# Nanobody mutations against a Desulfovibrionaceae acyl carrier protein

The target is an acyl carrier protein from Desulfovibrionaceae. The site combines largely hydrophobic helical surfaces with loops rich in acidic residues.

Target sequence: MQQKTPEEFLQFLADVLMYDEAPLAMQEPFPALVFDSTGKLMLAAAVEQEYGFSLSLDDLVSCRTPGEVYELINKRA

Starting nanobody: EVQLVESGGGLVQTGDSLRLSCAASGSDVSNGPLAWFRQAPGKQRELVARVLSDGDASYADFAKVRFTISRDTAKQTVYLQMSSLRPEDTAVYYCAVYASGRRYWGQGTQVTVSS

A model of the two together, with the target as the first chain:
Amino acid sequence: MQQKTPEEFLQFLADVLMYDEAPLAMQEPFPALVFDSTGKLMLAAAVEQEYGFSLSLDDLVSCRTPGEVYELINKRA
Amino acid sequence: EVQLVESGGGLVQTGDSLRLSCAASGSDVSNGPLAWFRQAPGKQRELVARVLSDGDASYADFAKVRFTISRDTAKQTVYLQMSSLRPEDTAVYYCAVYASGRRYWGQGTQVTVSS
Repeated sequence: MQQKTPEEFLQFLADVLMYDEAPLAMQEPFPALVFDSTGKLMLAAAVEQEYGFSLSLDDLVSCRTPGEVYELINKRA
Repeated sequence: EVQLVESGGGLVQTGDSLRLSCAASGSDVSNGPLAWFRQAPGKQRELVARVLSDGDASYADFAKVRFTISRDTAKQTVYLQMSSLRPEDTAVYYCAVYASGRRYWGQGTQVTVSS
């Protein structure tokens, strides 16, 4: 039931993915280093802890931007 | 509360190796991803490497060849093995962990590489 605003979600991603450079943006592609296979696993684990449901790597492979991840999470919450 | 303490920094010469340690304490730390960052004078803090609890890791491009991140889950410690050090590696090195809904930082350890 705890939905994040877009701004809160971008900070959540930065914290989870260990990103500390230029701000992430909802409609811009992830920097390549940030959203590699390791980053996707980190995100899936954090989503399970925060929201209580599982994301697979297959779910995340189709996401290129933070906004697409946000929509995916919100549909399943 | 999560606490991170870095150690192992110091003054070394070009070409030397150095191993940094980050000791973590707190109930959630053993399950969270851990990372090393560095910040050189006048520059942004930058990611060096990340490691998951299962040992899976990724690296910034500058670190892929010369640095190795590893984790000893039993000791709640993460390591950064640095080899072939260069003056450009001079920075304060920080560890970080994501736990309990937020990212925590250590105090940093200074690495200085002289020519």

All structures and binding effects described here are predicted rather than measured. Numbering is sequential along each chain and follows no antibody scheme.

Initially, the binder's Pro33, Ala35, Arg50 and Leu52 cover the patch around target Met18 and Met42. In CDR3, Tyr98 and Arg103 meet target Asp15, while framework Phe37, Arg45 and Trp105 surround target Asp20. Each candidate mutates the parent sequence, meaning the best binder so far, and is compared with it.

## 1. V29I + P33H + L52I

In CDR1, Val29 has no stable contact and Pro33 touches target Met42; CDR2 Leu52 meets target Thr38, Leu41 and Met42. Predicted affinity is much higher, and this becomes the parent sequence. His33 keeps Met42, Ile52 keeps Leu41 and Met42, and binder Arg103 gains a hydrogen bond to the target's Ala14 backbone. The fit around Met42 may improve, but no single mutation can be credited.

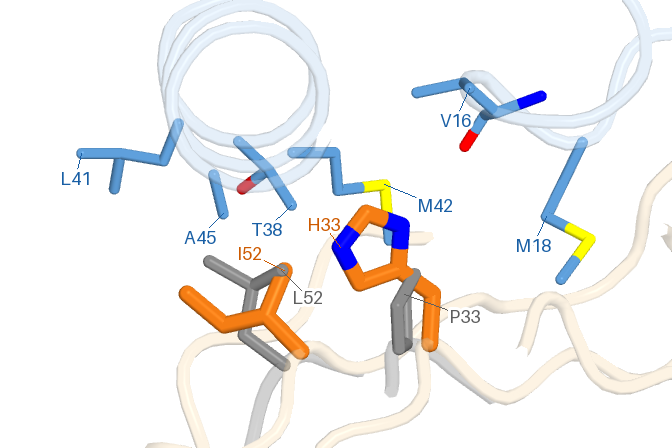
L52I and P33H near target Leu41 and Met42, with old side chains gray, new ones orange and target residues blue. In every panel, a dashed line is a polar contact in that particular model; the text counts only contacts that most of the models share.

## 2. H33M + R50T + D56T

His33 touches target Met42. In CDR2, Arg50 pairs with target Asp36 and bonds to the Leu17, Leu33 and Val34 backbone, while Asp56 hydrogen-bonds to target Thr38. The predicted effect is negative. The pose shifts, with the new residues against target Thr38, Leu41, Met42 and Ala45. This packing probably cannot replace arginine's polar network.

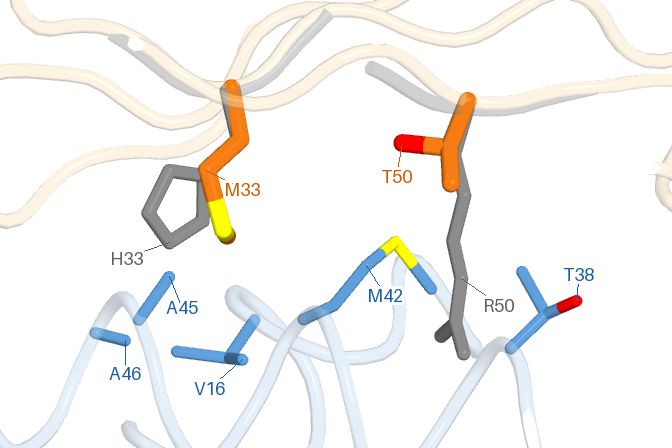
R50T and H33M near target Thr38 and Met42, with the old binder superimposed on the new pose.

## 3. R50K + D54T + A99L

Arg50 holds target Asp36 and nearby backbone; Asp54 (CDR2) and Ala99 (CDR3) lack persistent contacts. A predicted gain makes this the parent sequence. Lys50 retains the bonds to target Asp36 and Val34 and adds Thr38, while binder Arg103 gains a salt bridge to target Asp20. Lysine may fit better, or removing a negative charge may suit this acidic target.

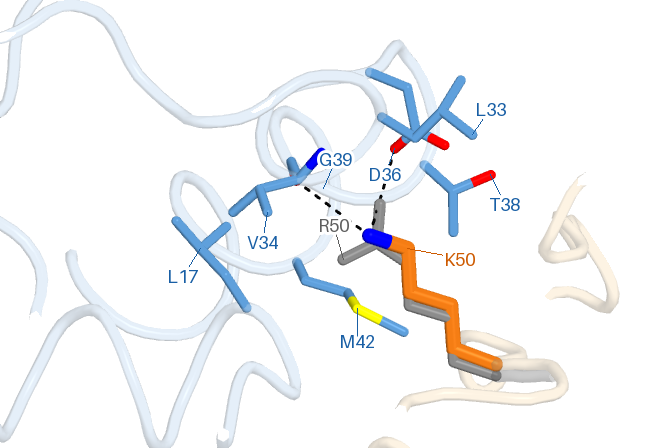
R50K near target Val34, Asp36 and Thr38.

## 4. K50R + Y98R + R103W

Lys50 pairs with target Asp36, Tyr98 rests against target Asp15, Val16 and Ala46, and Arg103 bridges target Asp15 and Asp20. Predicted affinity is much lower, and no reliable pose emerges. Losing both aromatic packing and salt bridges from CDR3 is a plausible cause.

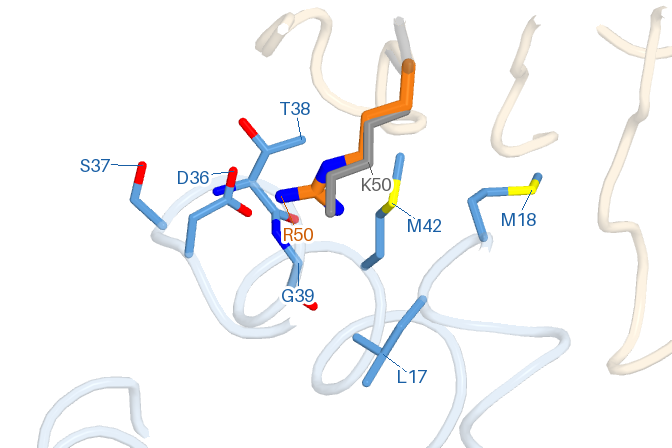
K50R near target Asp36 and Met42, superimposed on the earlier pose.

## 5. G32A

Gly32 in CDR1 makes no lasting target contact. The candidate is expected to be a stronger binder and becomes the parent sequence. Ala32 makes none either, so contacts do not explain the gain; alanine may stiffen the loop.

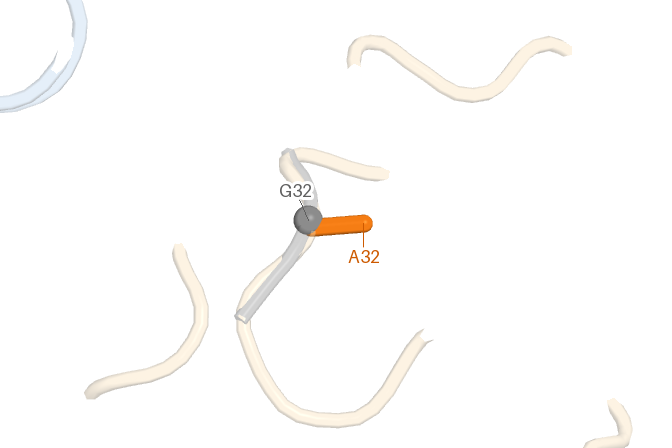
G32A, with no target residue close enough to draw.

## 6. S58N

Ser58 in CDR2 hydrogen-bonds to target Asp36. The result is a large predicted loss. Asn58 keeps that bond, but binder Lys50 loses target Met18 and Val34, and binder Gln44 loses target Glu21. The larger amide may disturb how the lysine sits.

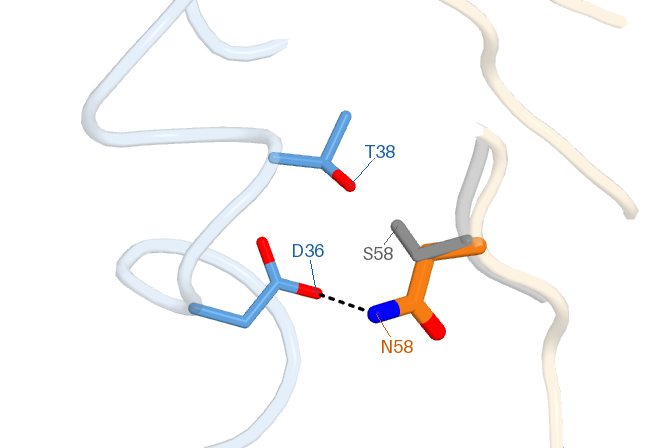
S58N beside target Asp36 and Thr38.

## 7. H33K + I52V + S58T

His33 touches target Met42 and now bonds to its backbone, Ile52 covers target Leu41 and Met42, and Ser58 bonds to target Asp36. The predicted effect is strongly negative. The binder cannot be placed reliably, so disruption around Met42 or Asp36 remains conjecture.

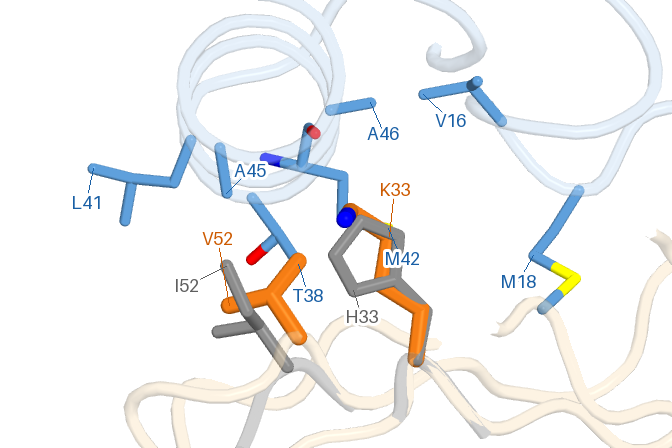
H33K and I52V near target Leu41 and Met42, overlaid on the earlier pose.

## 8. I52G + D56W + R103A

Ile52 and Asp56 lie against target Leu41, while Arg103 engages target Asp15, Asp20 and the Ala14 and Tyr19 backbone. A much weaker binder is expected, with an uncertain pose. Glycine and alanine probably strip away useful packing and charge pairing, and tryptophan may add crowding.

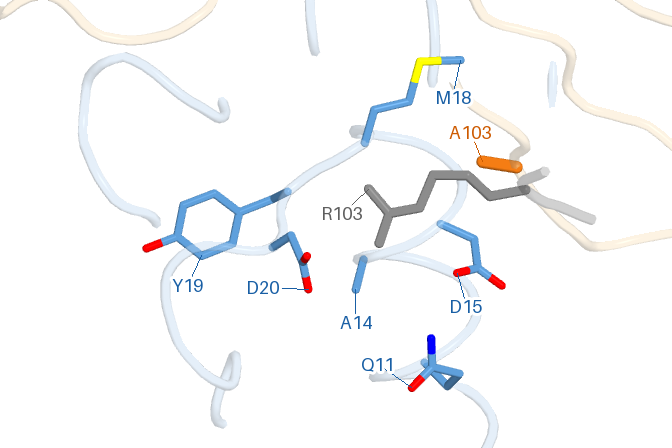
R103A near target Asp15 and Asp20.

## 9. H33M + A35S + V51G

His33 bonds to the target's Met42 backbone, CDR1 Ala35 touches target Met18, and CDR2 Val51 grazes Met42. Predicted affinity is lower. Met33 reaches target Ala45 and Ala46 but lacks the hydrogen bond, Ser35 keeps Met18, and Gly51 stays peripheral. The missing bond, polarity beside Met18 or a looser CDR2 could each contribute.

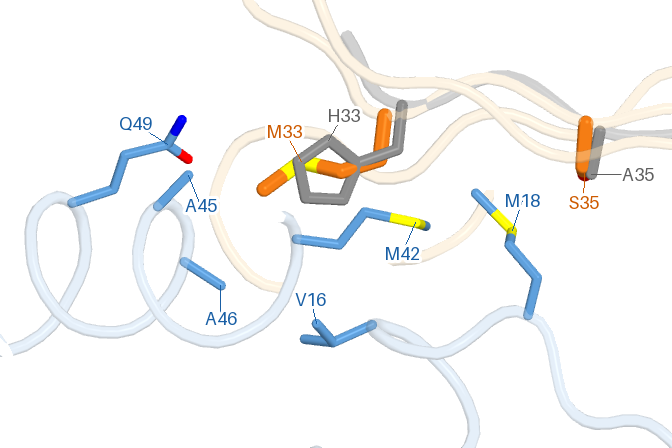
H33M and A35S near target Met18, Met42 and Ala45.

## 10. H33F + Y98R + R103L

His33 holds target Met42, Tyr98 covers target Val16 and Ala46, and Arg103 pairs with target Asp15 and Asp20. A large predicted loss follows, without a dependable pose. Leucine cannot form arginine's salt bridges, which is likely part of the cost.

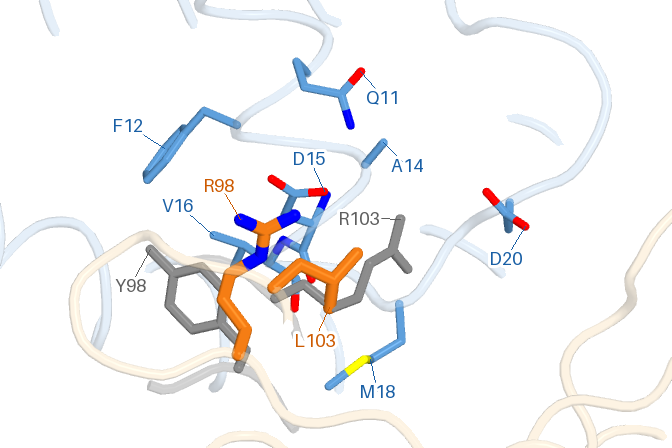
Y98R and R103L near target Asp15, Val16 and Asp20, overlaid on the earlier pose.

## 11. I52L

Ile52 contacts target Leu41 and Met42. Restoring leucine has a negative predicted effect. Leu52 keeps both partners and adds target Thr38, so extra contact need not help. Isoleucine's β-branched shape may fit this surface better.

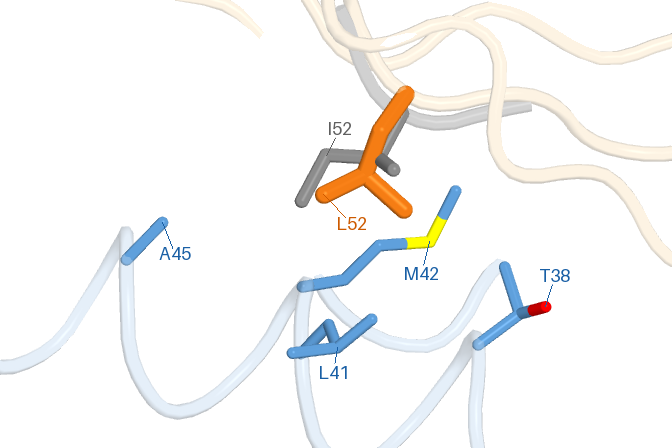
I52L beside target Thr38, Leu41 and Met42.

## 12. H33L + S58G + Y98H

His33 and Ser58 hydrogen-bond to target Met42 and Asp36, respectively, and Tyr98 meets target Asp15, Val16 and Ala46. Predicted affinity is far lower, and the pose is unresolved. Leucine and glycine cannot supply those side-chain bonds, and histidine may cover less surface than tyrosine.

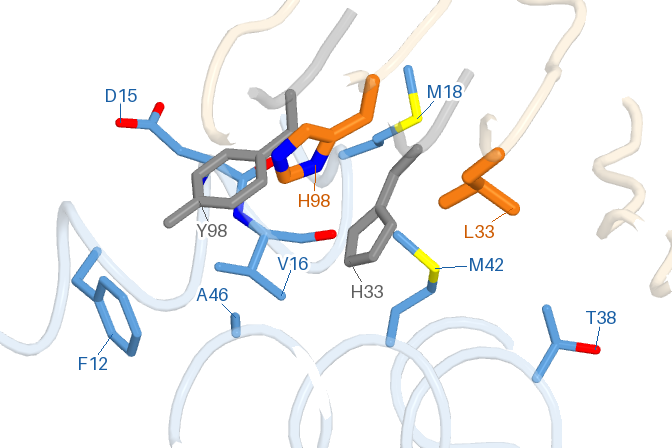
Y98H and H33L near target Val16, Met42 and Ala46.

## 13. L34M + I52V + S58N

CDR1 Leu34 brushes target Met18 and Met42, Ile52 touches target Leu41 and Met42, and Ser58 bonds to target Asp36. The candidate is expected to be a weaker binder. Each replacement keeps these contacts, but binder Lys50 and Gln44 lose the same partners as in candidate 6, implicating Asn58. The contacts do not explain the milder penalty here.

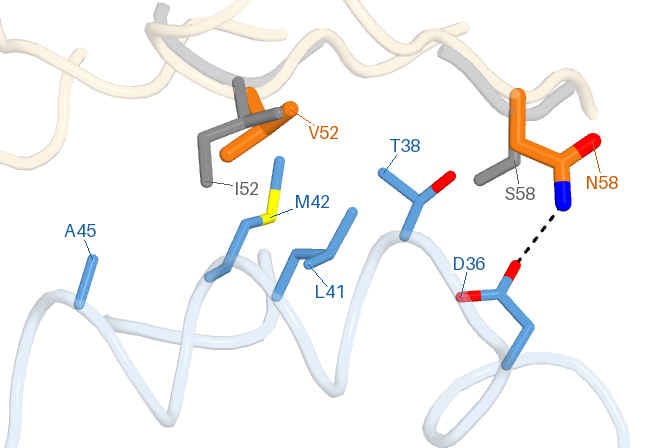
I52V and S58N near target Asp36, Leu41 and Met42.

## 14. I52V

Ile52 sits against target Leu41 and Met42. Predicted affinity is essentially unchanged, and the parent sequence keeps isoleucine. Val52 preserves both contacts; together with candidate 11, this suggests that β-branching matters more than size.

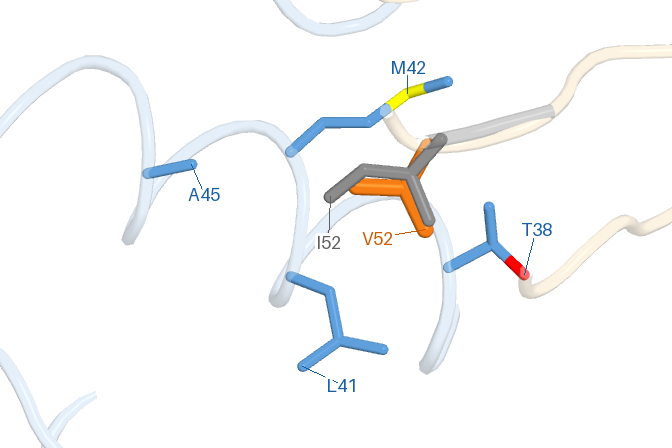
I52V beside target Leu41 and Met42.

## 15. K50R + I52L + Y98W

Lys50 pairs with target Asp36, Ile52 meets target Leu41 and Met42, and Tyr98 contacts target Asp15, Val16 and Ala46. The predicted loss is large, with no trustworthy pose. Leu52 is unfavorable alone, and extra bulk at the other positions may compound the penalty.

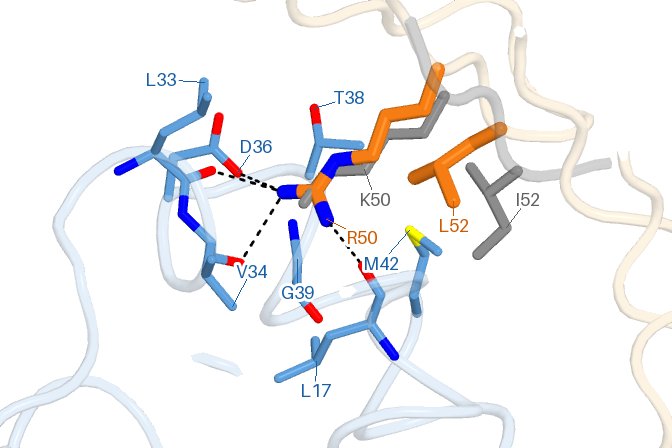
K50R and I52L near target Asp36, Thr38 and Met42.

## 16. H33F + K50R + T54S

His33 bonds to target Met42 and Lys50 to target Val34 and Asp36; Thr54 has no regular partner. The predicted effect is negative. Arg50 regains backbone bonds to target Leu17 and Leu33, but Phe33 only leans on Met42, and binder Tyr98 loses target Ala46. As in candidate 9, losing histidine's hydrogen bond may matter.

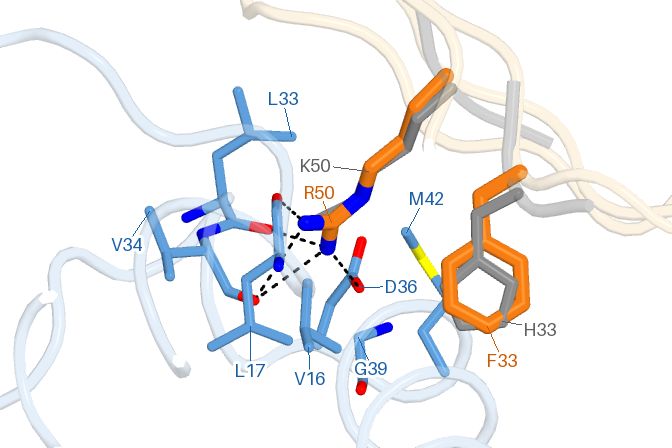
K50R and H33F near target Leu17, Asp36 and Met42.

## 17. L34K + Y98F + R103F

Leu34 grazes target Met18 and Met42, Tyr98 covers target Val16 and Ala46, and Arg103 bridges target Asp15 and Asp20. A far weaker binder is expected, and its placement is uncertain. Lost salt bridges, or a charge at the probably inward-facing position 34, could be responsible.

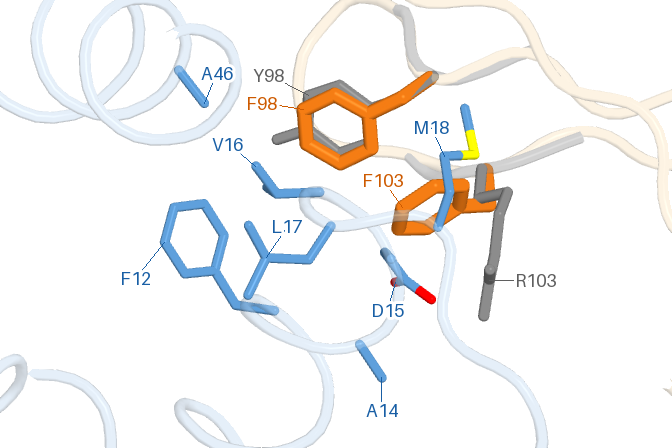
R103F and Y98F near target Asp15 and Val16, superimposed on the earlier pose.

## Final design and target preferences

Candidate 5 is the best overall. It carries V29I + G32A + P33H + R50K + L52I + D54T + A99L, with a confidently modelled interface and much higher predicted affinity than the start.

Final nanobody: EVQLVESGGGLVQTGDSLRLSCAASGSDISNAHLAWFRQAPGKQRELVAKVISTGDASYADFAKVRFTISRDTAKQTVYLQMSSLRPEDTAVYYCAVYLSGRRYWGQGTQVTVSS

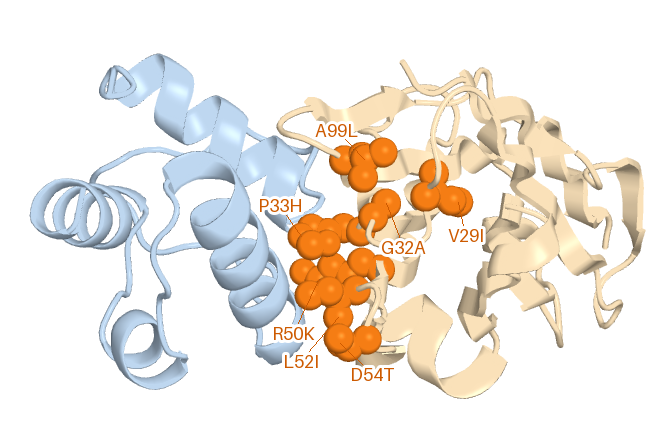
The final complex, with the target pale blue, the binder pale orange and side chains differing from the start as orange spheres.

The predictions favor positive side chains facing the target's acidic residues: Lys50 at Asp36, and Arg103 at Asp15 and Asp20. Binder Phe37, Arg45 and Trp105 also surround Asp20 but are never varied. On the hydrophobic surface, the preferred binder has His33 packing against and hydrogen-bonding to target Met42, isoleucine or valine at 52 against target Leu41 and Met42, and Tyr98 over target Val16 and Ala46. Small binder residues complete the design: Ser58 at target Asp36, Ala35 at target Met18, and Ala32 outside the contact area.

The predictions directly disfavor asparagine at binder position 58 and leucine at 52. Every candidate replacing His33, Tyr98 or Arg103 also shows a predicted loss, so keeping them is the safer choice, although those mutations always come in combination and their individual costs are unknown.